A helical minibinder on the surface of excisionase

The surface of excisionase covered by this binder is built from two stretches of chain. In one, a short loop between helices offers backbone groups for hydrogen bonding, with a lysine close by. In the other, a helix presents aromatic and aliphatic side chains before running out into the C-terminal tail. The binder is a 93-residue miniprotein that meets both stretches mainly through its first helix. All structures and effects on binding described here are computed estimates, presumably reasonable ones, and none has been measured.

Target sequence: MNDQVVMVAPAPYVLMSLAAQITGLTVKAMRHKIDRGQWLDGKEYRKGPDGHIYISMRGFQSWVEKTG

Starting binder sequence: SRLKRAVKDLADDIQNALMVKAWRAYLKGGASLSDVQRVQAELQSMVARVNRLADEERYEEALRVIAAMARELRGSPPYEEYLRKDREIRRMM

Here is the predicted structure of the unmutated complex.
Amino acid sequence: MNDQVVMVAPAPYVLMSLAAQITGLTVKAMRHKIDRGQWLDGKEYRKGPDGHIYISMRGFQSWVEKTG
Amino acid sequence: SRLKRAVKDLADDIQNALMVKAWRAYLKGGASLSDVQRVQAELQSMVARVNRLADEERYEEALRVIAAMARELRGSPPYEEYLRKDREIRRMM
């Protein structure tokens, strides 16, 4: 599926398990941020029609830059 | 048990706060990607130690490891939250 992207940059959305490996945050912590409304659909994540949660790597970066 | 879970949750909270700090330093140009990866590996090791100690019901020792982790958060809102949770856990003991 993601193999159809012609750009060499990382995919803009990744499954939570891969996001945890990349960021060092736990899946539990990311789920908690979503559940408490700290991360929002369309900003730090999106919920796919398959029911899976995908983390925006750009959204994560923006969130880190502005939290203080 | 509630106590065991609370100790493990506190370690996770501190790990996540420190990873955010590491990523912020990287994005501002004050740290390398290898610095972030080193911090991640160190925190994974410390959290594993906390989890082992908590599983063995050695809660005071687990809290001392967490305290060592949390020192890097001094002067920030996550540190104040850590202090509050540490006091709550100690009351359960």
């Amino acid at each position: 599926m993601n193999d159809q992207v012609v750009m060499v940059a990382p995919a803009p959305y990744v499954l939570m398990s891969l996001a945890a490996q990349i960021t060092g945050l736990t899946v539990k912590a990311m789920r908690h941020k979503i559940d408490r409304g700290q991360w929002l659909d369309g900003k730090e994540y999106r919920k796919g029609p398959d029911g899976h949660i995908y983390i925006s790597m750009r959204g994560f970066q923006s969130w880190v830059e502005k939290t203080g | 048990s509630r106590l065991k879970r609370a100790v493990k949750d506190l370690a996770d909270d501190i790990q996540n706060a420190l990873m955010v700090k590491a990523w912020r330093a990287y994005l501002k140009g004050g740290a390398s990607l290898s610095d972030v990866q080193r911090v991640q590996a160190e925190l994974q090791s410390m959290v594993a130690r906390v989890n082992r100690l908590a599983d063995e019901e050695r809660y005071e020792e687990a809290l001392r490891v967490i305290a060592a982790m949390a020192r890097e958060l001094r002067g920030s809102p996550p540190y104040e939250e850590y202090l509050r949770k540490d006091r709550e856990i100690r009351r359960m003991m």

Each round makes one or two mutations in the running best, which at the outset is the starting design.

The first round makes N16D. The binder's Asn16 hydrogen-bonds to the backbone of target Thr26 and rests against target Ala29. With this mutation in the binder, binding is predicted to stay about the same, and the running best is unchanged. Asp16 keeps the contact with Ala29 and forms a salt bridge with target Lys33, but the backbone hydrogen bond is lost, as is one from binder Arg24 to target Thr67. The gain and the losses probably cancel.

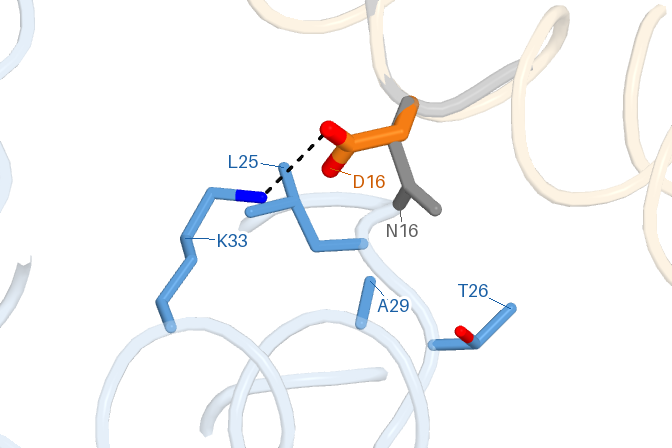
N16D beside target Leu25, Thr26, Ala29 and Lys33, with the old side chain in gray, the new one in orange and the target's residues in blue. The close-ups each come from a single predicted structure, whose polar contacts are dashed; a bond that most other predictions lack is treated as absent in the text.

The second round makes M19N, replacing a binder methionine that lies against Gly24 in the target's loop. The mutation is predicted to disfavor complex formation and is dropped. The variant has no reliably modelled position on the target, so its contacts are unknown. Glycine leaves the backbone exposed, and a long, flexible, nonpolar side chain probably covers it better than a short polar amide.

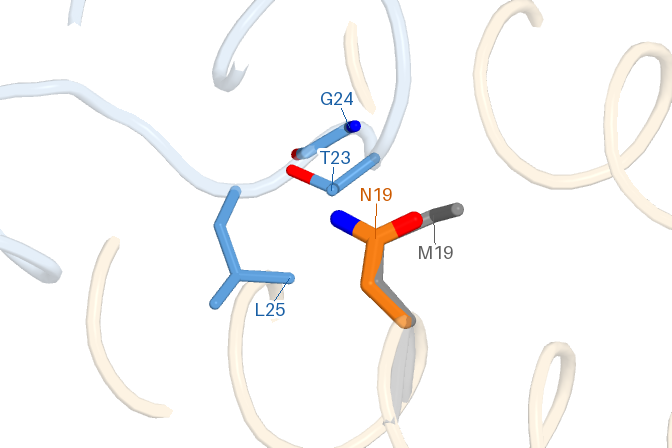
M19N laid onto the earlier design's pose, near target Thr23, Gly24 and Leu25.

The third round combines D9N and L27I. The binder's Asp9 forms a salt bridge with target Lys28, while its Leu27 sits against Gln61, Val64 and Glu65 on the target's C-terminal helix. Against the target, the variant is predicted to perform worse than the running best, and neither mutation is kept. Its placement is uncertain. Asparagine removes the charge needed for the salt bridge, and isoleucine moves the side-chain branch closer to the backbone; either could be responsible.

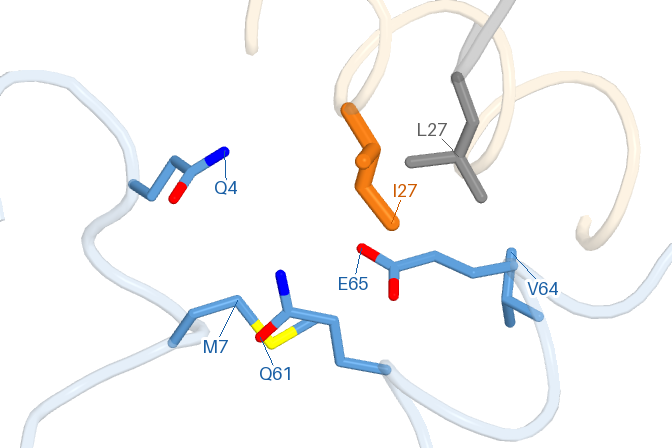
L27I with target Gln4, Met7, Gln61, Val64 and Glu65.

The fourth round pairs M19E with V20L, at neighbouring binder positions that touch target Gly24 and Trp63 respectively. Judged against the running best, the variant's predicted hold on the target is far looser, and it is set aside. No dependable complex emerges. Burying a charge against the loop may be costly, and leucine may crowd the tryptophan, but the two effects cannot be separated.

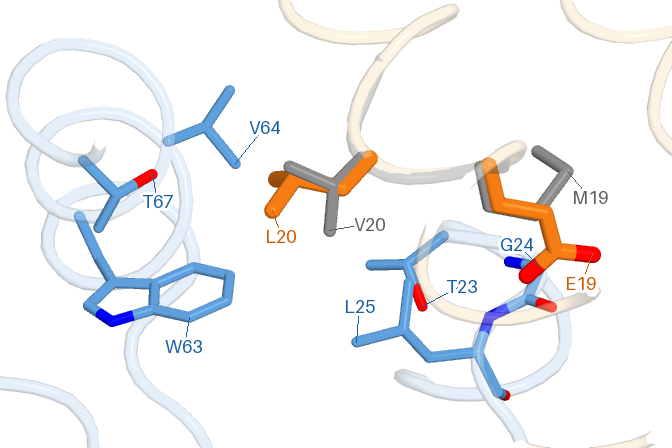
V20L and M19E laid onto the earlier design's pose, with target Thr23, Gly24, Leu25, Trp63, Val64 and Thr67.

The fifth round makes V20A alone, changing the binder valine that meets target Trp63. The computed comparison with the running best comes out far worse, so valine stays. Although the variant cannot be placed with confidence, the loss of just two methyl groups suggests that close nonpolar contact with this tryptophan matters greatly.

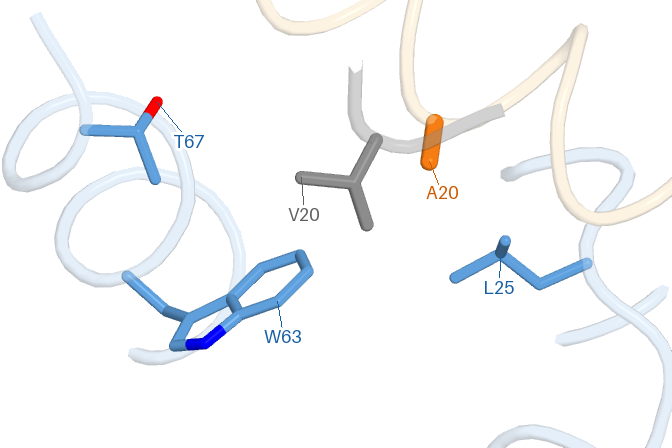
V20A with target Leu25, Trp63 and Thr67.

The sixth round makes W23A. The binder's Trp23 spans both stretches of the target, lying against Thr23 and Phe60 and donating a hydrogen bond to the Thr23 backbone. The mutation merits attention because it is predicted to impair binding severely, and it is not retained. No trustworthy arrangement is found for the variant. Alanine presumably leaves both an empty space and a backbone carbonyl without its partner.

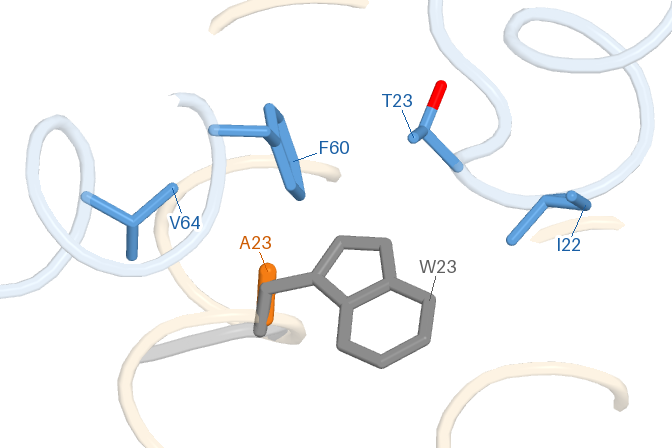
W23A laid onto the earlier design's pose, with target Ile22, Thr23, Phe60 and Val64.

The seventh round makes W23I, putting a branched aliphatic group where the indole meets target Thr23 and Phe60. If this mutation is introduced, binding is expected to weaken greatly, so tryptophan remains. The geometry of the complex is again unresolved. Hydrophobic character alone appears insufficient, perhaps because isoleucine has neither the indole's broad face nor its NH group.

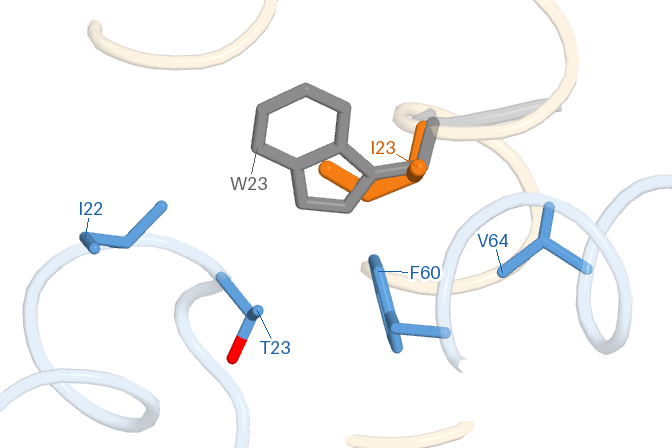
W23I laid onto the earlier design's pose, near target Ile22, Thr23, Phe60 and Val64.

The eighth round joins L27M with Q40Y. Binder Leu27 touches target Gln61, Val64 and Glu65, and Gln40 reaches from the binder's second helix to target Gly24. Together the mutations are predicted to disfavor complex formation strongly, and both are discarded. There is no reliable structure to inspect. Methionine has more flexibility to lose on binding than leucine, and tyrosine may be too bulky beside the loop, but the blame cannot be assigned.

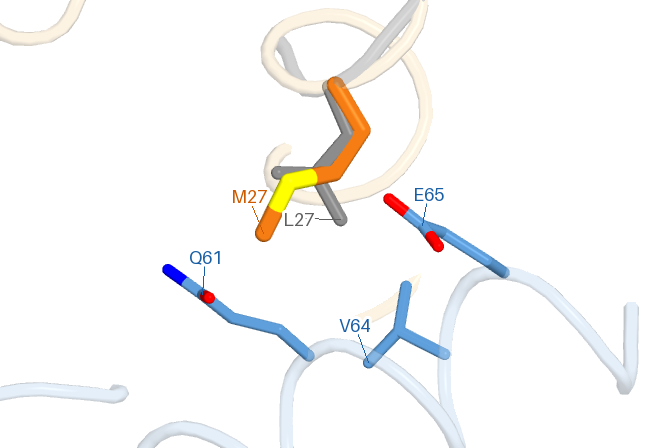
L27M with target Gln61, Val64 and Glu65.

The ninth round makes W23V, at the binder position that contacts target Thr23 and Phe60. Against the target, this variant performs far worse in the prediction than the running best, and it is dropped. It has no well-defined binding mode. Valine is smaller than isoleucine and equally unable to donate a side-chain hydrogen bond, so it probably falls short for similar reasons.

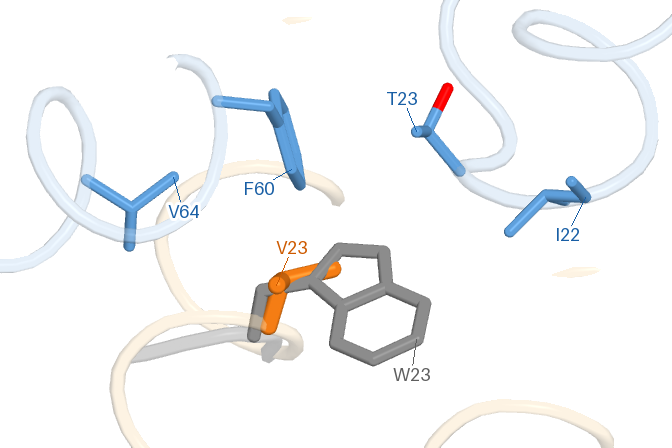
W23V laid onto the earlier design's pose, with target Ile22, Thr23, Phe60 and Val64.

The tenth round combines V20Y and W23V, placing an aromatic ring where binder Val20 meets target Trp63 and removing the one that meets target Thr23 and Phe60. Judged against the running best, the modelled hold is far looser, and the pair is not kept. The new contacts cannot be read reliably. Since W23V alone already brings a large loss, the round shows only that tyrosine one helical turn away does not rescue it.

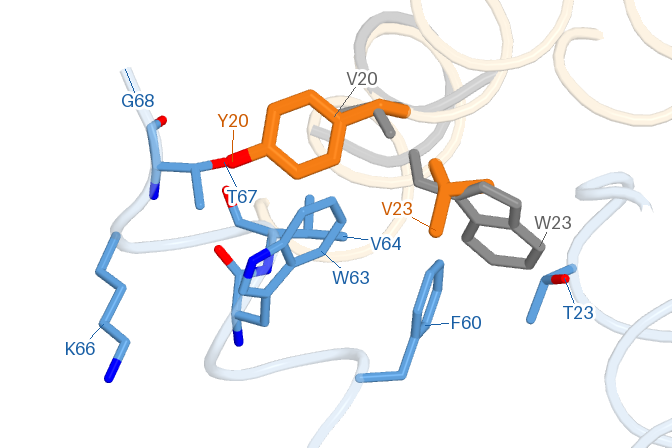
W23V and V20Y laid onto the earlier design's pose, with target Thr23, Phe60, Trp63, Val64, Lys66, Thr67 and Gly68.

The eleventh round makes Q15E and L27V. Binder Gln15 only grazes target Gly24 and Thr26, whereas Leu27 lies against target Gln61, Val64 and Glu65. With the running best as reference, the computed result is far worse, and both residues stay as they were. The variant's position is uncertain. Valine may be too short to reach the target helix, and glutamate may sit poorly near the loop's carbonyls; neither effect is isolated.

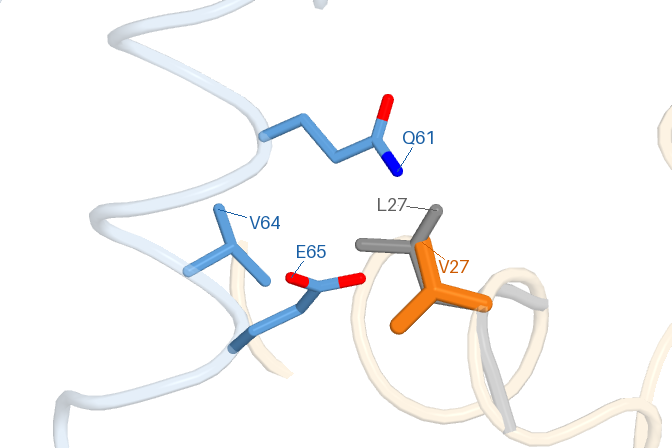
L27V laid onto the earlier design's pose, with target Gln61, Val64 and Glu65.

The twelfth round makes D12E, at a binder aspartate that has only marginal contact with target Lys28. The mutation merits attention because it is predicted to improve binding, and the variant becomes the running best. Glu12 now rests against target Thr26. The extra methylene probably lets the side chain reach the loop while keeping a negative charge near the lysine.

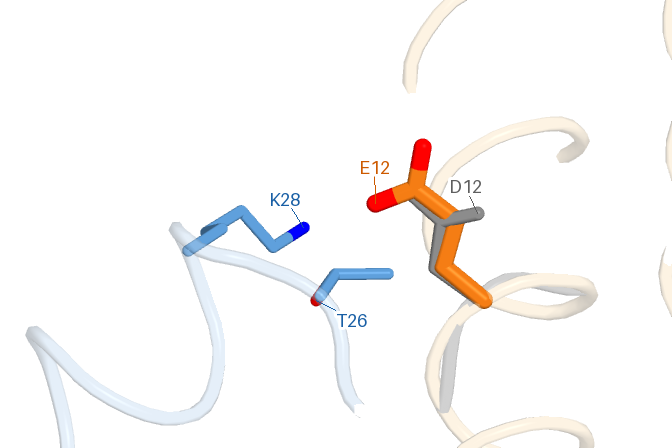
D12E with target Thr26 and Lys28, the old binder laid onto the new pose.

The thirteenth round makes W23F. In the running best, binder Trp23 hydrogen-bonds to the backbone of target Thr23 and touches Thr23, Phe60 and Val64. If phenylalanine is introduced, binding is predicted to weaken greatly, and the mutation is left behind. No convincing complex is obtained. Aromatic character is apparently not enough either, which points to the indole's size, its hydrogen bond, or both.

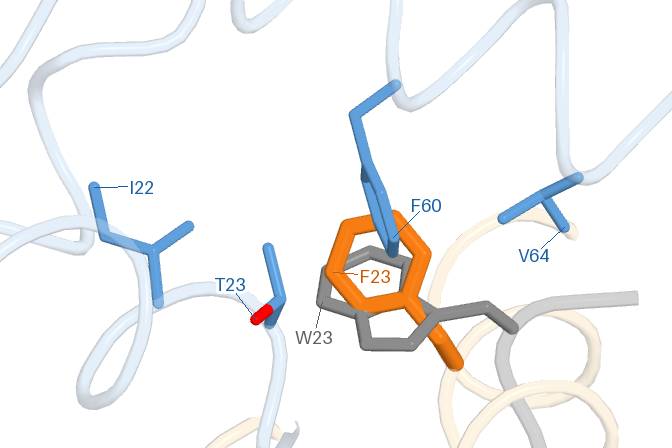
W23F with target Ile22, Thr23, Phe60 and Val64.

The fourteenth round pairs K28R with L43A. Neither the binder's own Lys28, on the first helix, nor its Leu43, on the second, makes a lasting contact with the target. The pair is predicted to favor complex formation, and both mutations join the running best. Arg28 lies against target Gly68 and hydrogen-bonds to its backbone, while binder Gln15 gains a hydrogen bond to the backbone of target Gly24. Ala43 makes no steady contact. The guanidinium group, with its reach and several donors, is a plausible source of the gain, but L43A may contribute by altering the binder's own packing.

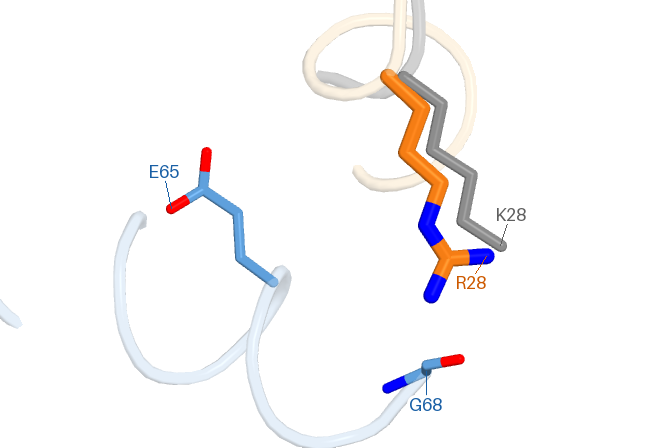
K28R with target Glu65 and Gly68.

The fifteenth round makes A41R, on the binder's second helix, where alanine has no consistent contact with the target. The variant is predicted to perform on par with the running best and is not carried forward. Arg41 finds no steady partner on the target either, which probably explains why the added length and charge matter so little.

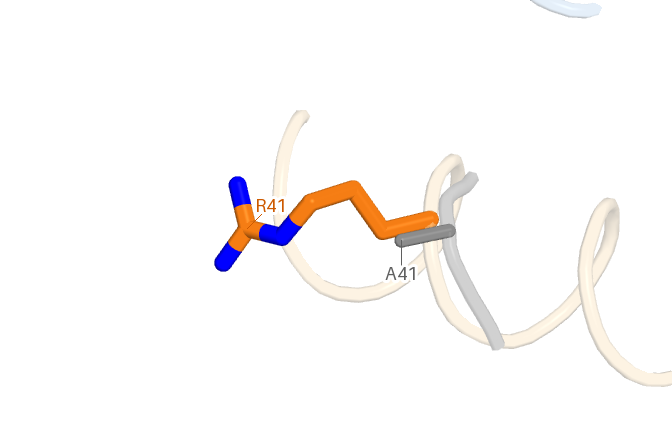
A41R, with no target residue close enough to be drawn.

The sixteenth round makes L27F, replacing the binder leucine that touches target Gln61, Val64 and Glu65. Judged against the running best, the variant's predicted hold is firmer, and it becomes the new running best. Phe27 keeps those partners and also reaches target Phe60, although binder Trp23 loses its contact with target Val64. The larger, flat ring probably covers this face of the helix more fully. Isoleucine, methionine and valine offer no such ring, but each came with a second mutation, so their results are weaker evidence.

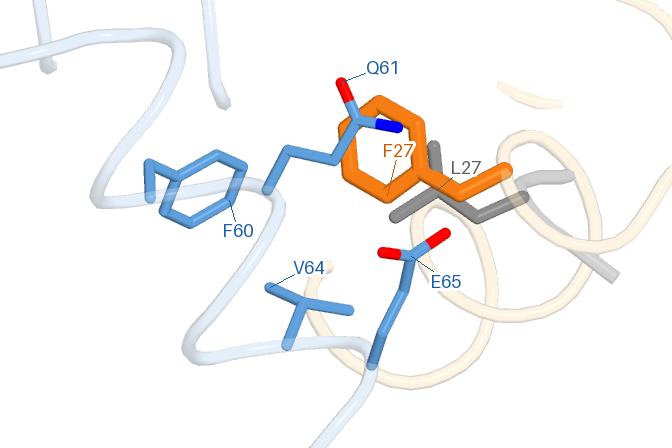
L27F with target Phe60, Gln61, Val64 and Glu65.

The best design overall carries D12E, L27F, K28R and L43A. It is predicted to bind far better than the starting design, and its interface is modelled with confidence.

Final binder sequence: SRLKRAVKDLAEDIQNALMVKAWRAYFRGGASLSDVQRVQAEAQSMVARVNRLADEERYEEALRVIAAMARELRGSPPYEEYLRKDREIRRMM

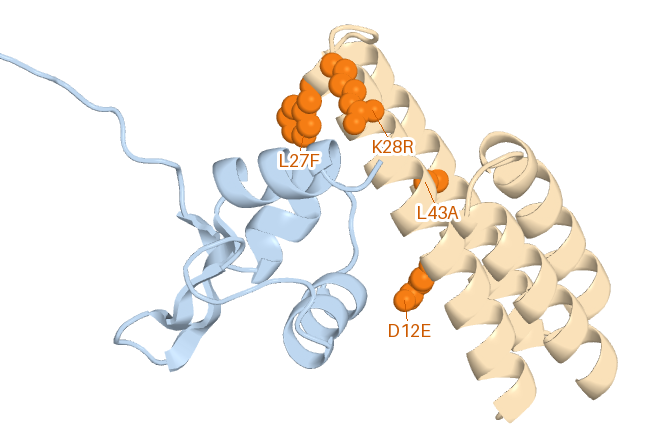
The whole final complex, with the target in pale blue, the binder in pale orange and the side chains that differ from the start as orange spheres.

The predictions favor a binder with a closely fitted nonpolar centre along one helix. Binder position 23 calls for tryptophan, which covers target Thr23 and Phe60 while donating a hydrogen bond to the backbone. Valine suits position 20, against target Trp63; methionine suits position 19, over target Gly24; and phenylalanine does better than leucine at position 27, against target Phe60, Gln61, Val64 and Glu65.

Around that centre, the predictions favor polar side chains that reach the target's charges and exposed backbone. In the final model, binder Asp9 and Glu12 both form salt bridges with target Lys28. Binder Gln15, Asn16 and Gln40 hydrogen-bond to the target backbone at Gly24, Thr26 and Gln21 respectively. At the other end, binder Arg24 bonds to target Val64 and Thr67, binder Arg28 now bonds to the backbone of target Glu65, and both lie against target Gly68. Most of these polar contacts are not tested individually.

The clearest things to avoid, by these predictions, are a smaller side chain in place of binder Trp23 or Val20 and a short polar one in place of Met19. Beta-branched residues at position 27 are suspect, though on less direct evidence. Added charge offers little where it finds no partner, or where a new salt bridge comes at the price of existing hydrogen bonds.